# Designing a minibinder against thymidylate kinase

The target is thymidylate kinase from Escherichia coli.

Target sequence: MRSKYIVIEGLEGAGKTTARNVVVETLEQLGIRDMVFTREPGGTQLAEKLRSLVLDIKSVGDEVITDKAEVLMFYAARVQLVETVIKPALANGTWVIGDRHDLSTQAYQGGGRGIDQHMLATLRDAVLGDFRPDLTLYLDVTPEVGLKRARARGELDRIEQESFDFFNRTRARYLELAAQDKSIHTIDATQPLEAVMDAIRTTVTHWVKELDA

Starting binder: GVEEDLEELFEEILEFMDENFPGSGAAEFLADLIKEFDKDSDEDQELALYALDGLMDQAEFAGDRALFRRAYYYFERALRVFRRLREERAARQ

The two are predicted to dock like this:
């Protein structure tokens, strides 16, 4: 079986760390043990510096980073990670489990910030060509539920900078894109955590078994 | 019983957090939640699990595999204890 690229997506508080652990455990039970983990933006020295510039409240003092500059920095981090970490791992037979990828940019910058979808599609195609995850697990949660969970996780400061309207638009874009792409599997993450874990386990197990068909 | 198991779990978690997660927002949240924890509240149980998940994420970000495994142990133990609490609650109705 050829190694695959699996990505986990969702709003803050959706449970992506737990989901990753369930994916890992499920793959191990299926005999897949050679895995690396990524997060975006991040995962290389350059990508981690870009992450700090984009996500750190005080990264550039009082200067406001423009929406287009933000998008370009996400894509710079993404291409560095894809070319230097993800593609080489896959070429060596190593599975890659990612925390966020291009769908995050489509949802957050496209939906949340309202950036032109044609611009984002053009950047994606220029940067990634045909490179896409083999499976995306989208953990669907309402902003209200996600915020409460994010507070428990200690993630309050970044979330408090954006409105619920931003997160509602982001969620709406995630759902729209998931409906158009069969490689994106939506998981109802408003359920109790054990039910979310069971849904992920079932989805991943079924998906892996169909790869052998 | 399960109430004693819960008390032991929380005592161990508090010590674990004091030793390994000073200044962590998730650790502070969980410590506050433990002080007034309602064993029959689904919300309290879920929030505790998400706080433990946050500790796991912090350990992984730091690249500390041993710390991650210890946080994961408490996450799994919490799942089992909370499942028993819910089962006992269901039996009382």
């Amino acid at each position: 079986m050829r190694s695959k690229y699996i990505v986990i997506e969702g709003l803050e508080g959706a449970g992506k760390t737990t989901a990753r652990n369930v994916v890992v455990e499920t793959l191990e039970q299926l005999g897949i043990r050679d895995m690396v983990f990524t997060r975006e933006p991040g995962g290389t020295q350059l990508a981690e510096k870009l992450r700090s510039l984009v996500l750190d409240i005080k990264s550039v003092g009082d200067e406001v980073i423009t929406d287009k500059a933000e998008v370009l920095m996400f894509y710079a981090a993404r291409v560095q990670l894809v070319e230097t970490v993800i593609k080489p791992a896959l070429a060596n037979g190593t599975w890659v489990i990612g925390d966020r990828h291009d769908l995050s940019t489509q949802a957050y910058q496209g939906g949340g910030r309202g950036i032109d979808q044609h611009m984002l599609a053009t950047l994606r195609d220029a940067v990634l060509g045909d490179f896409r995850p083999d499976l995306t697990l989208y953990l669907d949660v309402t902003p209200e539920v996600g915020l409460k969970r994010a507070r428990a996780r200690g993630e309050l400061d970044r979330i408090e900078q954006e409105s619920f309207d931003f997160f509602n638009r982001t969620r709406a874009r995630y759902l729209e894109l998931a409906a158009q792409d069969k490689s994106i599997h939506t998981i109802d993450a408003t359920q109790p955590l054990e039910a979310v874990m069971d849904a992920i386990r079932t989805t991943v197990t079924h998906w892996v078994k169909e790869l052998d068909a | 019983g399960v109430e004693e198991d819960l008390e032991e779990l929380f005592e161990e978690i508090l010590e674990f957090m004091d030793e390994n997660f000073p200044g962590s927002g998730a650790a502070e949240f969980l410590a506050d939640l433990i002080k007034e924890f309602d064993k029959d509240s689904d919300e309290d149980q879920e929030l505790a699990l998400y706080a433990l998940d946050g500790l796991m994420d912090q350990a992984e970000f730091a690249g500390d595999r041993a710390l991650f495994r210890r946080a994961y142990y408490y996450f799994e133990r919490a799942l089992r204890v909370f499942r028993r609490l819910r089962e006992e609650r269901a039996a009382r109705q």

All structures here, and the effect of every sequence change, are computed rather than measured.

## Helices 3 and 4, facing the target's R39 and T18

What does F61M do in binder helix 3?

Prediction: The candidate ranks higher and becomes the reference. The phenylalanine rests against the target's R39, whereas the more flexible methionine only grazes it. Binder F29 also stops packing on target R151. These lost contacts do not explain the gain.

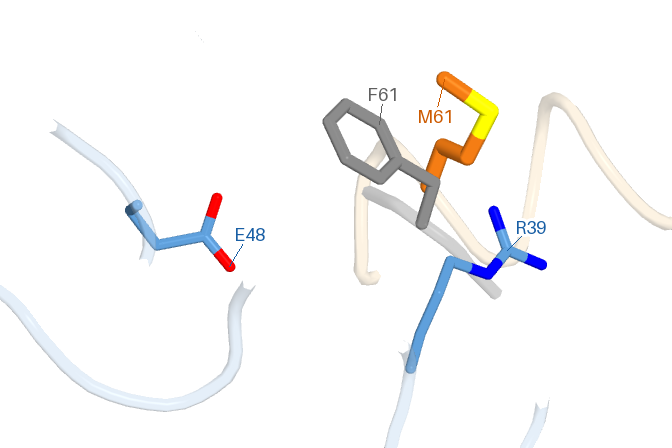
F61M near target R39 and E48, with the old side chain in gray, the new one in orange and target residues in blue. In every panel, a dashed line is a polar contact in that particular model; the text follows the consensus of the predictions, so the two can differ.

How does M61W/R86Y compare?

Prediction: It is expected to be a much weaker binder, so the reference stays. Tryptophan restores packing on target R39, but in helix 4, tyrosine gives up the arginine's salt bridge to target E194 and finds no lasting contact. The missing charge pair is a plausible cause, though either change could contribute.

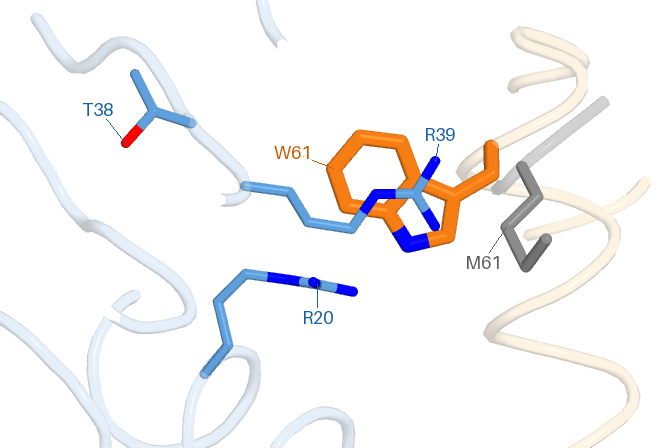
M61W beside target R20, T38 and R39.

What follows from D53E/F68Y, in helices 3 and 4?

Prediction: The pair is predicted to be beneficial, and both changes carry forward. Like aspartate, binder E53 hydrogen-bonds to target T18 and forms a salt bridge with R153. One carbon longer, it adds packing on target G15 and R153 and a hydrogen bond to the T17 backbone. Tyrosine's hydroxyl lets binder position 68 hydrogen-bond to target R20 and N21, which phenylalanine only brushes. Either change could account for the gain.

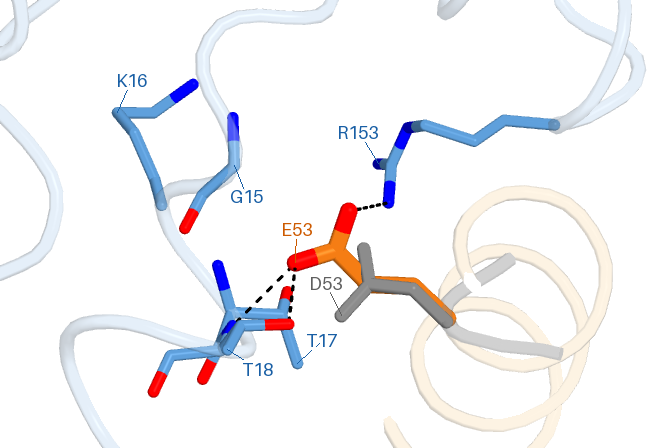
D53E among target G15, K16, T17, T18 and R153.

## The face along the target's K148 to E155

Does L47M/E76D make a difference?

Prediction: It is predicted to be neutral, and the reference is kept. In helix 3, methionine packs on target K148 as leucine does. In helix 4, the shorter aspartate no longer sits near the like-charged target E25, but easing that possible repulsion brings no evident net benefit.

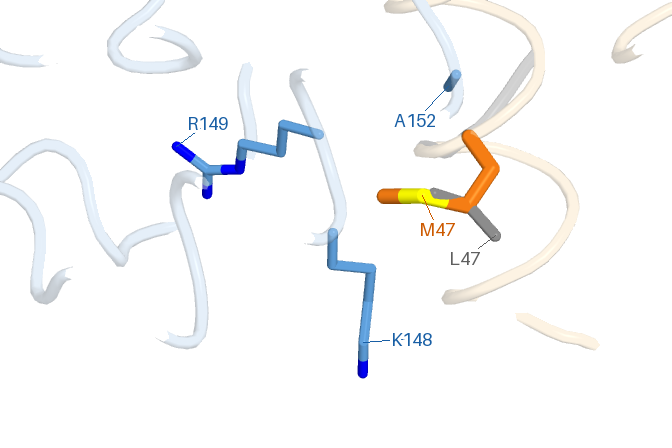
L47M with target K148, R149 and A152.

What about E43P/A51L, both in helix 3?

Prediction: This candidate ranks far lower and is set aside. Proline removes the salt bridge to target K148 and may distort the helix. Leucine presses on target A152, which alanine scarcely reaches, while binder Y50 and E53 lose their packing on R153. The added bulk may push the surfaces apart, but its effect cannot be separated from the proline's.

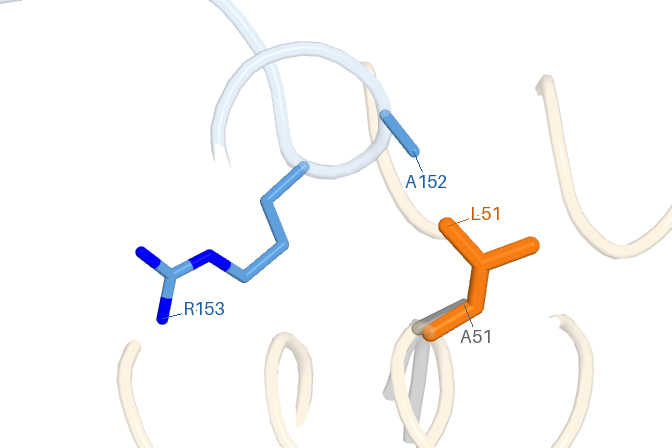
A51L next to target A152 and R153.

How does helix 3 respond to E46D/D57N?

Prediction: Together the changes are predicted to be very harmful, and neither is kept. The shorter D46 retains a hydrogen bond to the target's L193 backbone but stops packing on that residue. Uncharged N57 loses aspartate's hydrogen bond to target T17 and salt bridge to R153. These losses appear to outweigh any relief from repulsion by target E155.

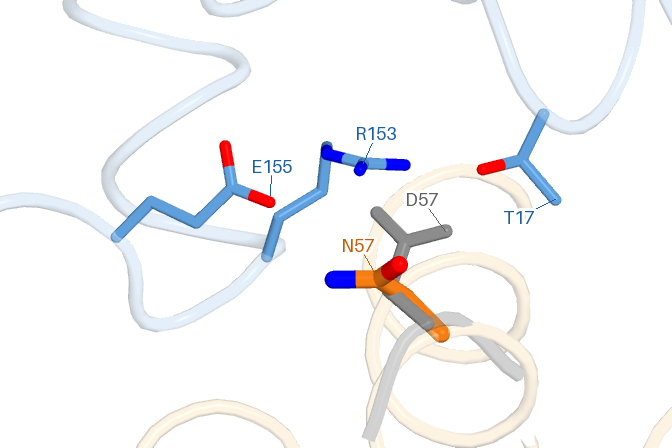
D57N near target T17, R153 and E155.

What happens with E53A/L79A?

Prediction: A much weaker binder is expected, and the reference stands. The complex can no longer be modelled with confidence, so the alanines' contacts are unknown. The changes remove both glutamate's polar network with target T17, T18 and R153 and leucine's helix 4 packing on target E194 and M197. Either loss could be responsible.

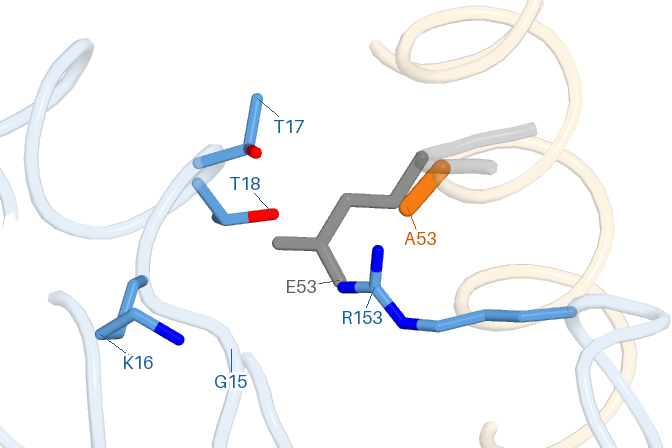
E53A with target G15, K16, T17, T18 and R153.

## Opposite the target's R20 and E194

What is the effect of E60Q in helix 3?

Prediction: The candidate ranks lower and is dropped. Glutamate forms a salt bridge with target R20, while glutamine, similar in size but uncharged, makes only glancing contact. Binder F75 also loses its packing on target T18. With a single change involved, the negative charge is the likely difference.

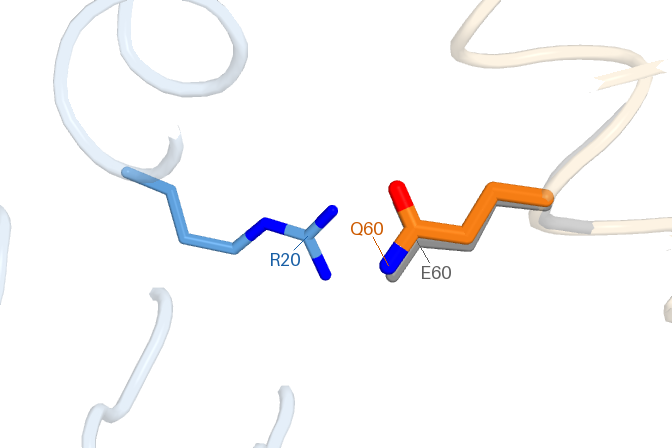
E60Q opposite target R20.

And R86N in helix 4?

Prediction: This change is predicted to be strongly deleterious, so arginine stays. The short, neutral asparagine cannot replace the salt bridge to target E194 and has no steady partner. This suggests that losing the arginine could by itself explain the result for M61W/R86Y.

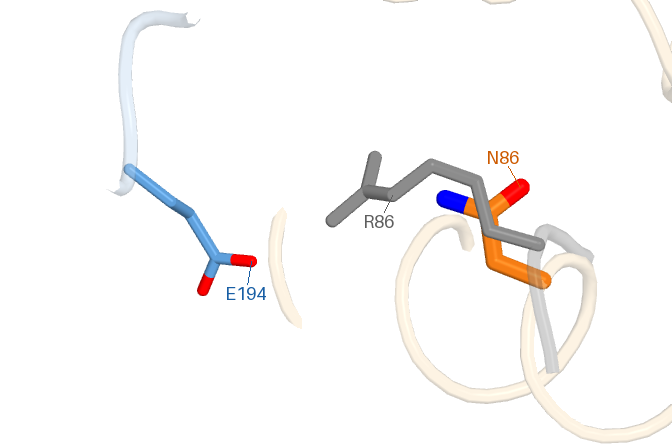
R86N opposite target E194.

## Around the target's T18

How does L49Y/F75K fare?

Prediction: It ranks far below the reference and is discarded. Binder L49 in helix 3 and F75 in helix 4 both pack on target L193, and F75 also on T18. Tyrosine keeps the L193 contact and adds packing and a hydrogen bond at T18, but lysine leaves both, merely brushing target N21.

Nearby, binder E46 gains a salt bridge to target R149, while Y50 loses its hydrogen bond there and E53 its packing on G15 and R153. The new polar contacts apparently cannot make up for a disturbed hydrophobic patch.

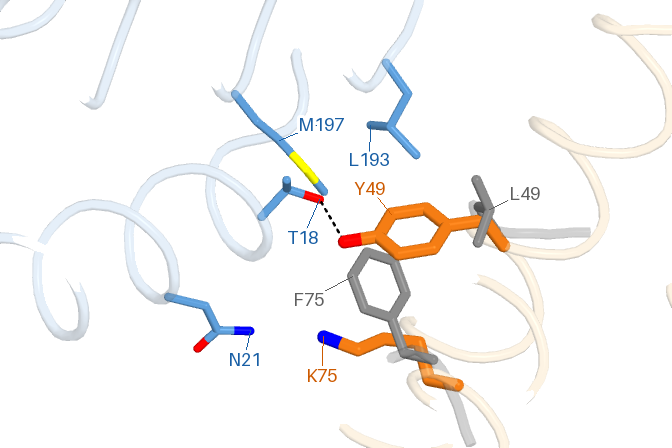
L49Y/F75K among target T18, N21, L193 and M197.

What does A51Q/E53Q do in helix 3?

Prediction: The candidate is expected to be a far weaker binder and is not adopted. Q53 still hydrogen-bonds to target T18, but loses the R153 salt bridge, the T17 backbone bond and packing on G15 and R153. Q51 packs on target A152, and binder Y50 comes away from R153, as it does with E43P/A51L. Lost charge, crowding or both may be the cause.

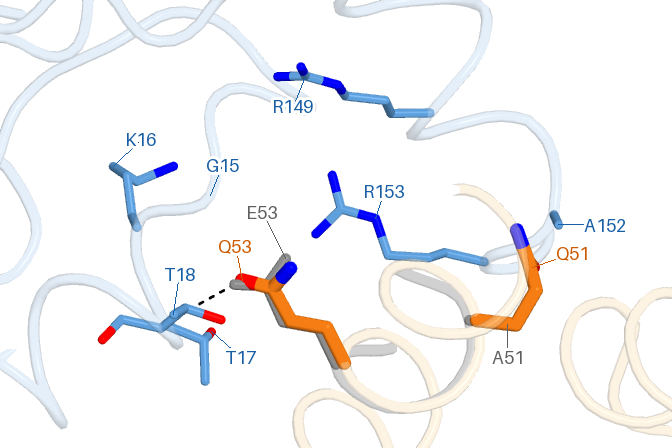
A51Q/E53Q with target G15, T17, T18, A152 and R153.

## The target's G154, N21 and neighboring sites

What comes of G25K/Y72K, in helices 2 and 4?

Prediction: A stronger binder is expected, and this becomes the reference. Binder K25 packs on the target's loop residue G154, which glycine hardly touches, and lysine generally suits a helix better. Binder K72 keeps tyrosine's packing on target N21 but loses its hydrogen bond to target E25. Binder E53 also stops packing on R153. The contacts do not show which lysine helps.

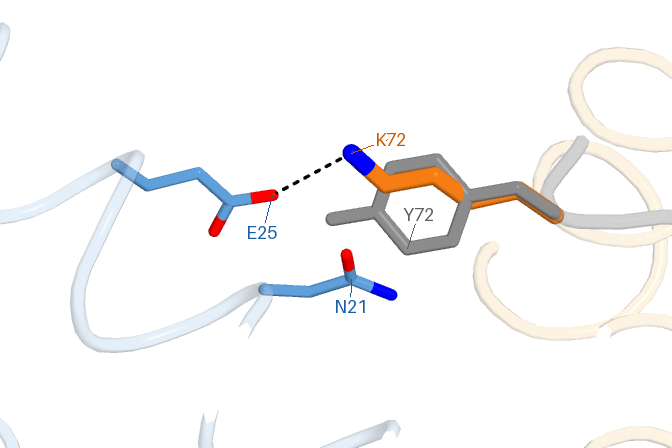
Y72K beside target N21 and E25.

Where does E43Q/E60R rank?

Prediction: It ranks lower, and both helix 3 glutamates remain. Q43 gives up the salt bridge to target K148, while R60 turns attraction to target R20 into a meeting of like charges. Binder Y68 also loses its hydrogen bond to R20, and F75 its packing on T18. As with E60Q, this fits a preference for an acid opposite R20.

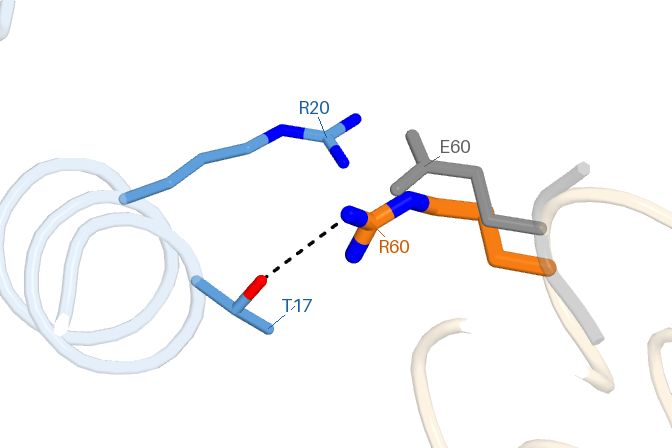
E60R near target T17 and R20.

What if E53D restores the starting residue?

Prediction: The reversal is predicted to be harmful, so glutamate is retained. Aspartate keeps the hydrogen bonds to target T18 and the salt bridge to R153, but no longer packs on G15. With charge unchanged, reach seems to matter, suggesting that D53E contributes to the gain from D53E/F68Y.

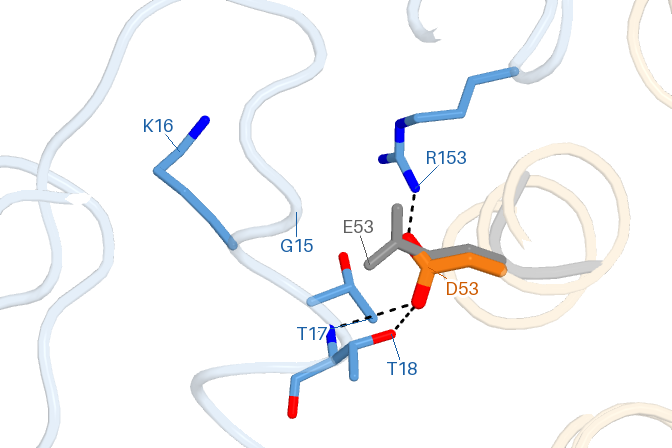
E53D among target G15, K16, T17, T18 and R153.

How does K25Q/K72R compare?

Prediction: The pair is predicted to be harmless but no better, leaving the reference in place. Binder Q25 packs on target G154 as lysine does, so a charge seems unnecessary there. Binder R72 keeps the packing on target N21 and adds a salt bridge to target E25, without a net gain.

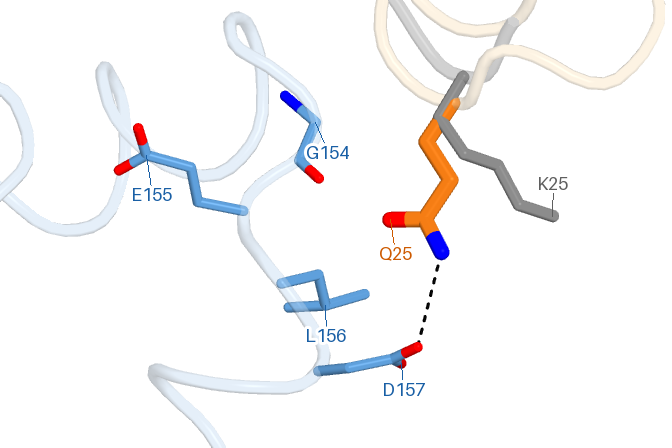
K25Q beside target G154, E155, L156 and D157.

## The whole interface

The best design carries G25K/D53E/F61M/F68Y/Y72K. It is expected to be a much stronger binder than the starting design, and its interface is modelled with confidence.

Final binder: GVEEDLEELFEEILEFMDENFPGSKAAEFLADLIKEFDKDSDEDQELALYALEGLMDQAEMAGDRALYRRAKYYFERALRVFRRLREERAARQ

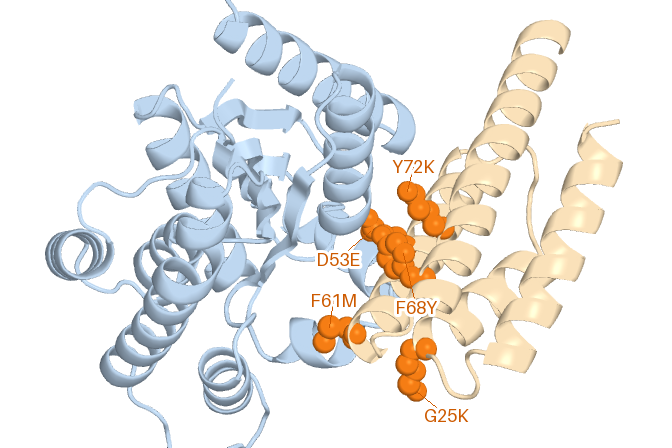
The final complex, with the target in pale blue, the binder in pale orange and side chains that differ from the start as orange spheres.

The predictions favor a binder that matches the target's charges from helices 3 and 4. Single changes give the clearest support to binder E53, which spans target G15, T17, T18 and R153, to E60 opposite target R20, and to R86 opposite target E194. Methionine is preferred to phenylalanine at binder position 61.

Paired changes, less conclusively, favor acids at binder positions 43 and 57, glutamate's length at 46, a small residue at 51 and a hydrogen-bonding tyrosine at 68. They also favor hydrophobic L49, F75 and L79 against the target's L193 and M197 patch. Binder positions 25, 47, 72 and 76 appear to tolerate similar side chains.

The predictions argue against neutralizing or reversing the key charges, shortening binder E53, adding bulk at 51, placing proline in helix 3 or putting a charge in the hydrophobic patch.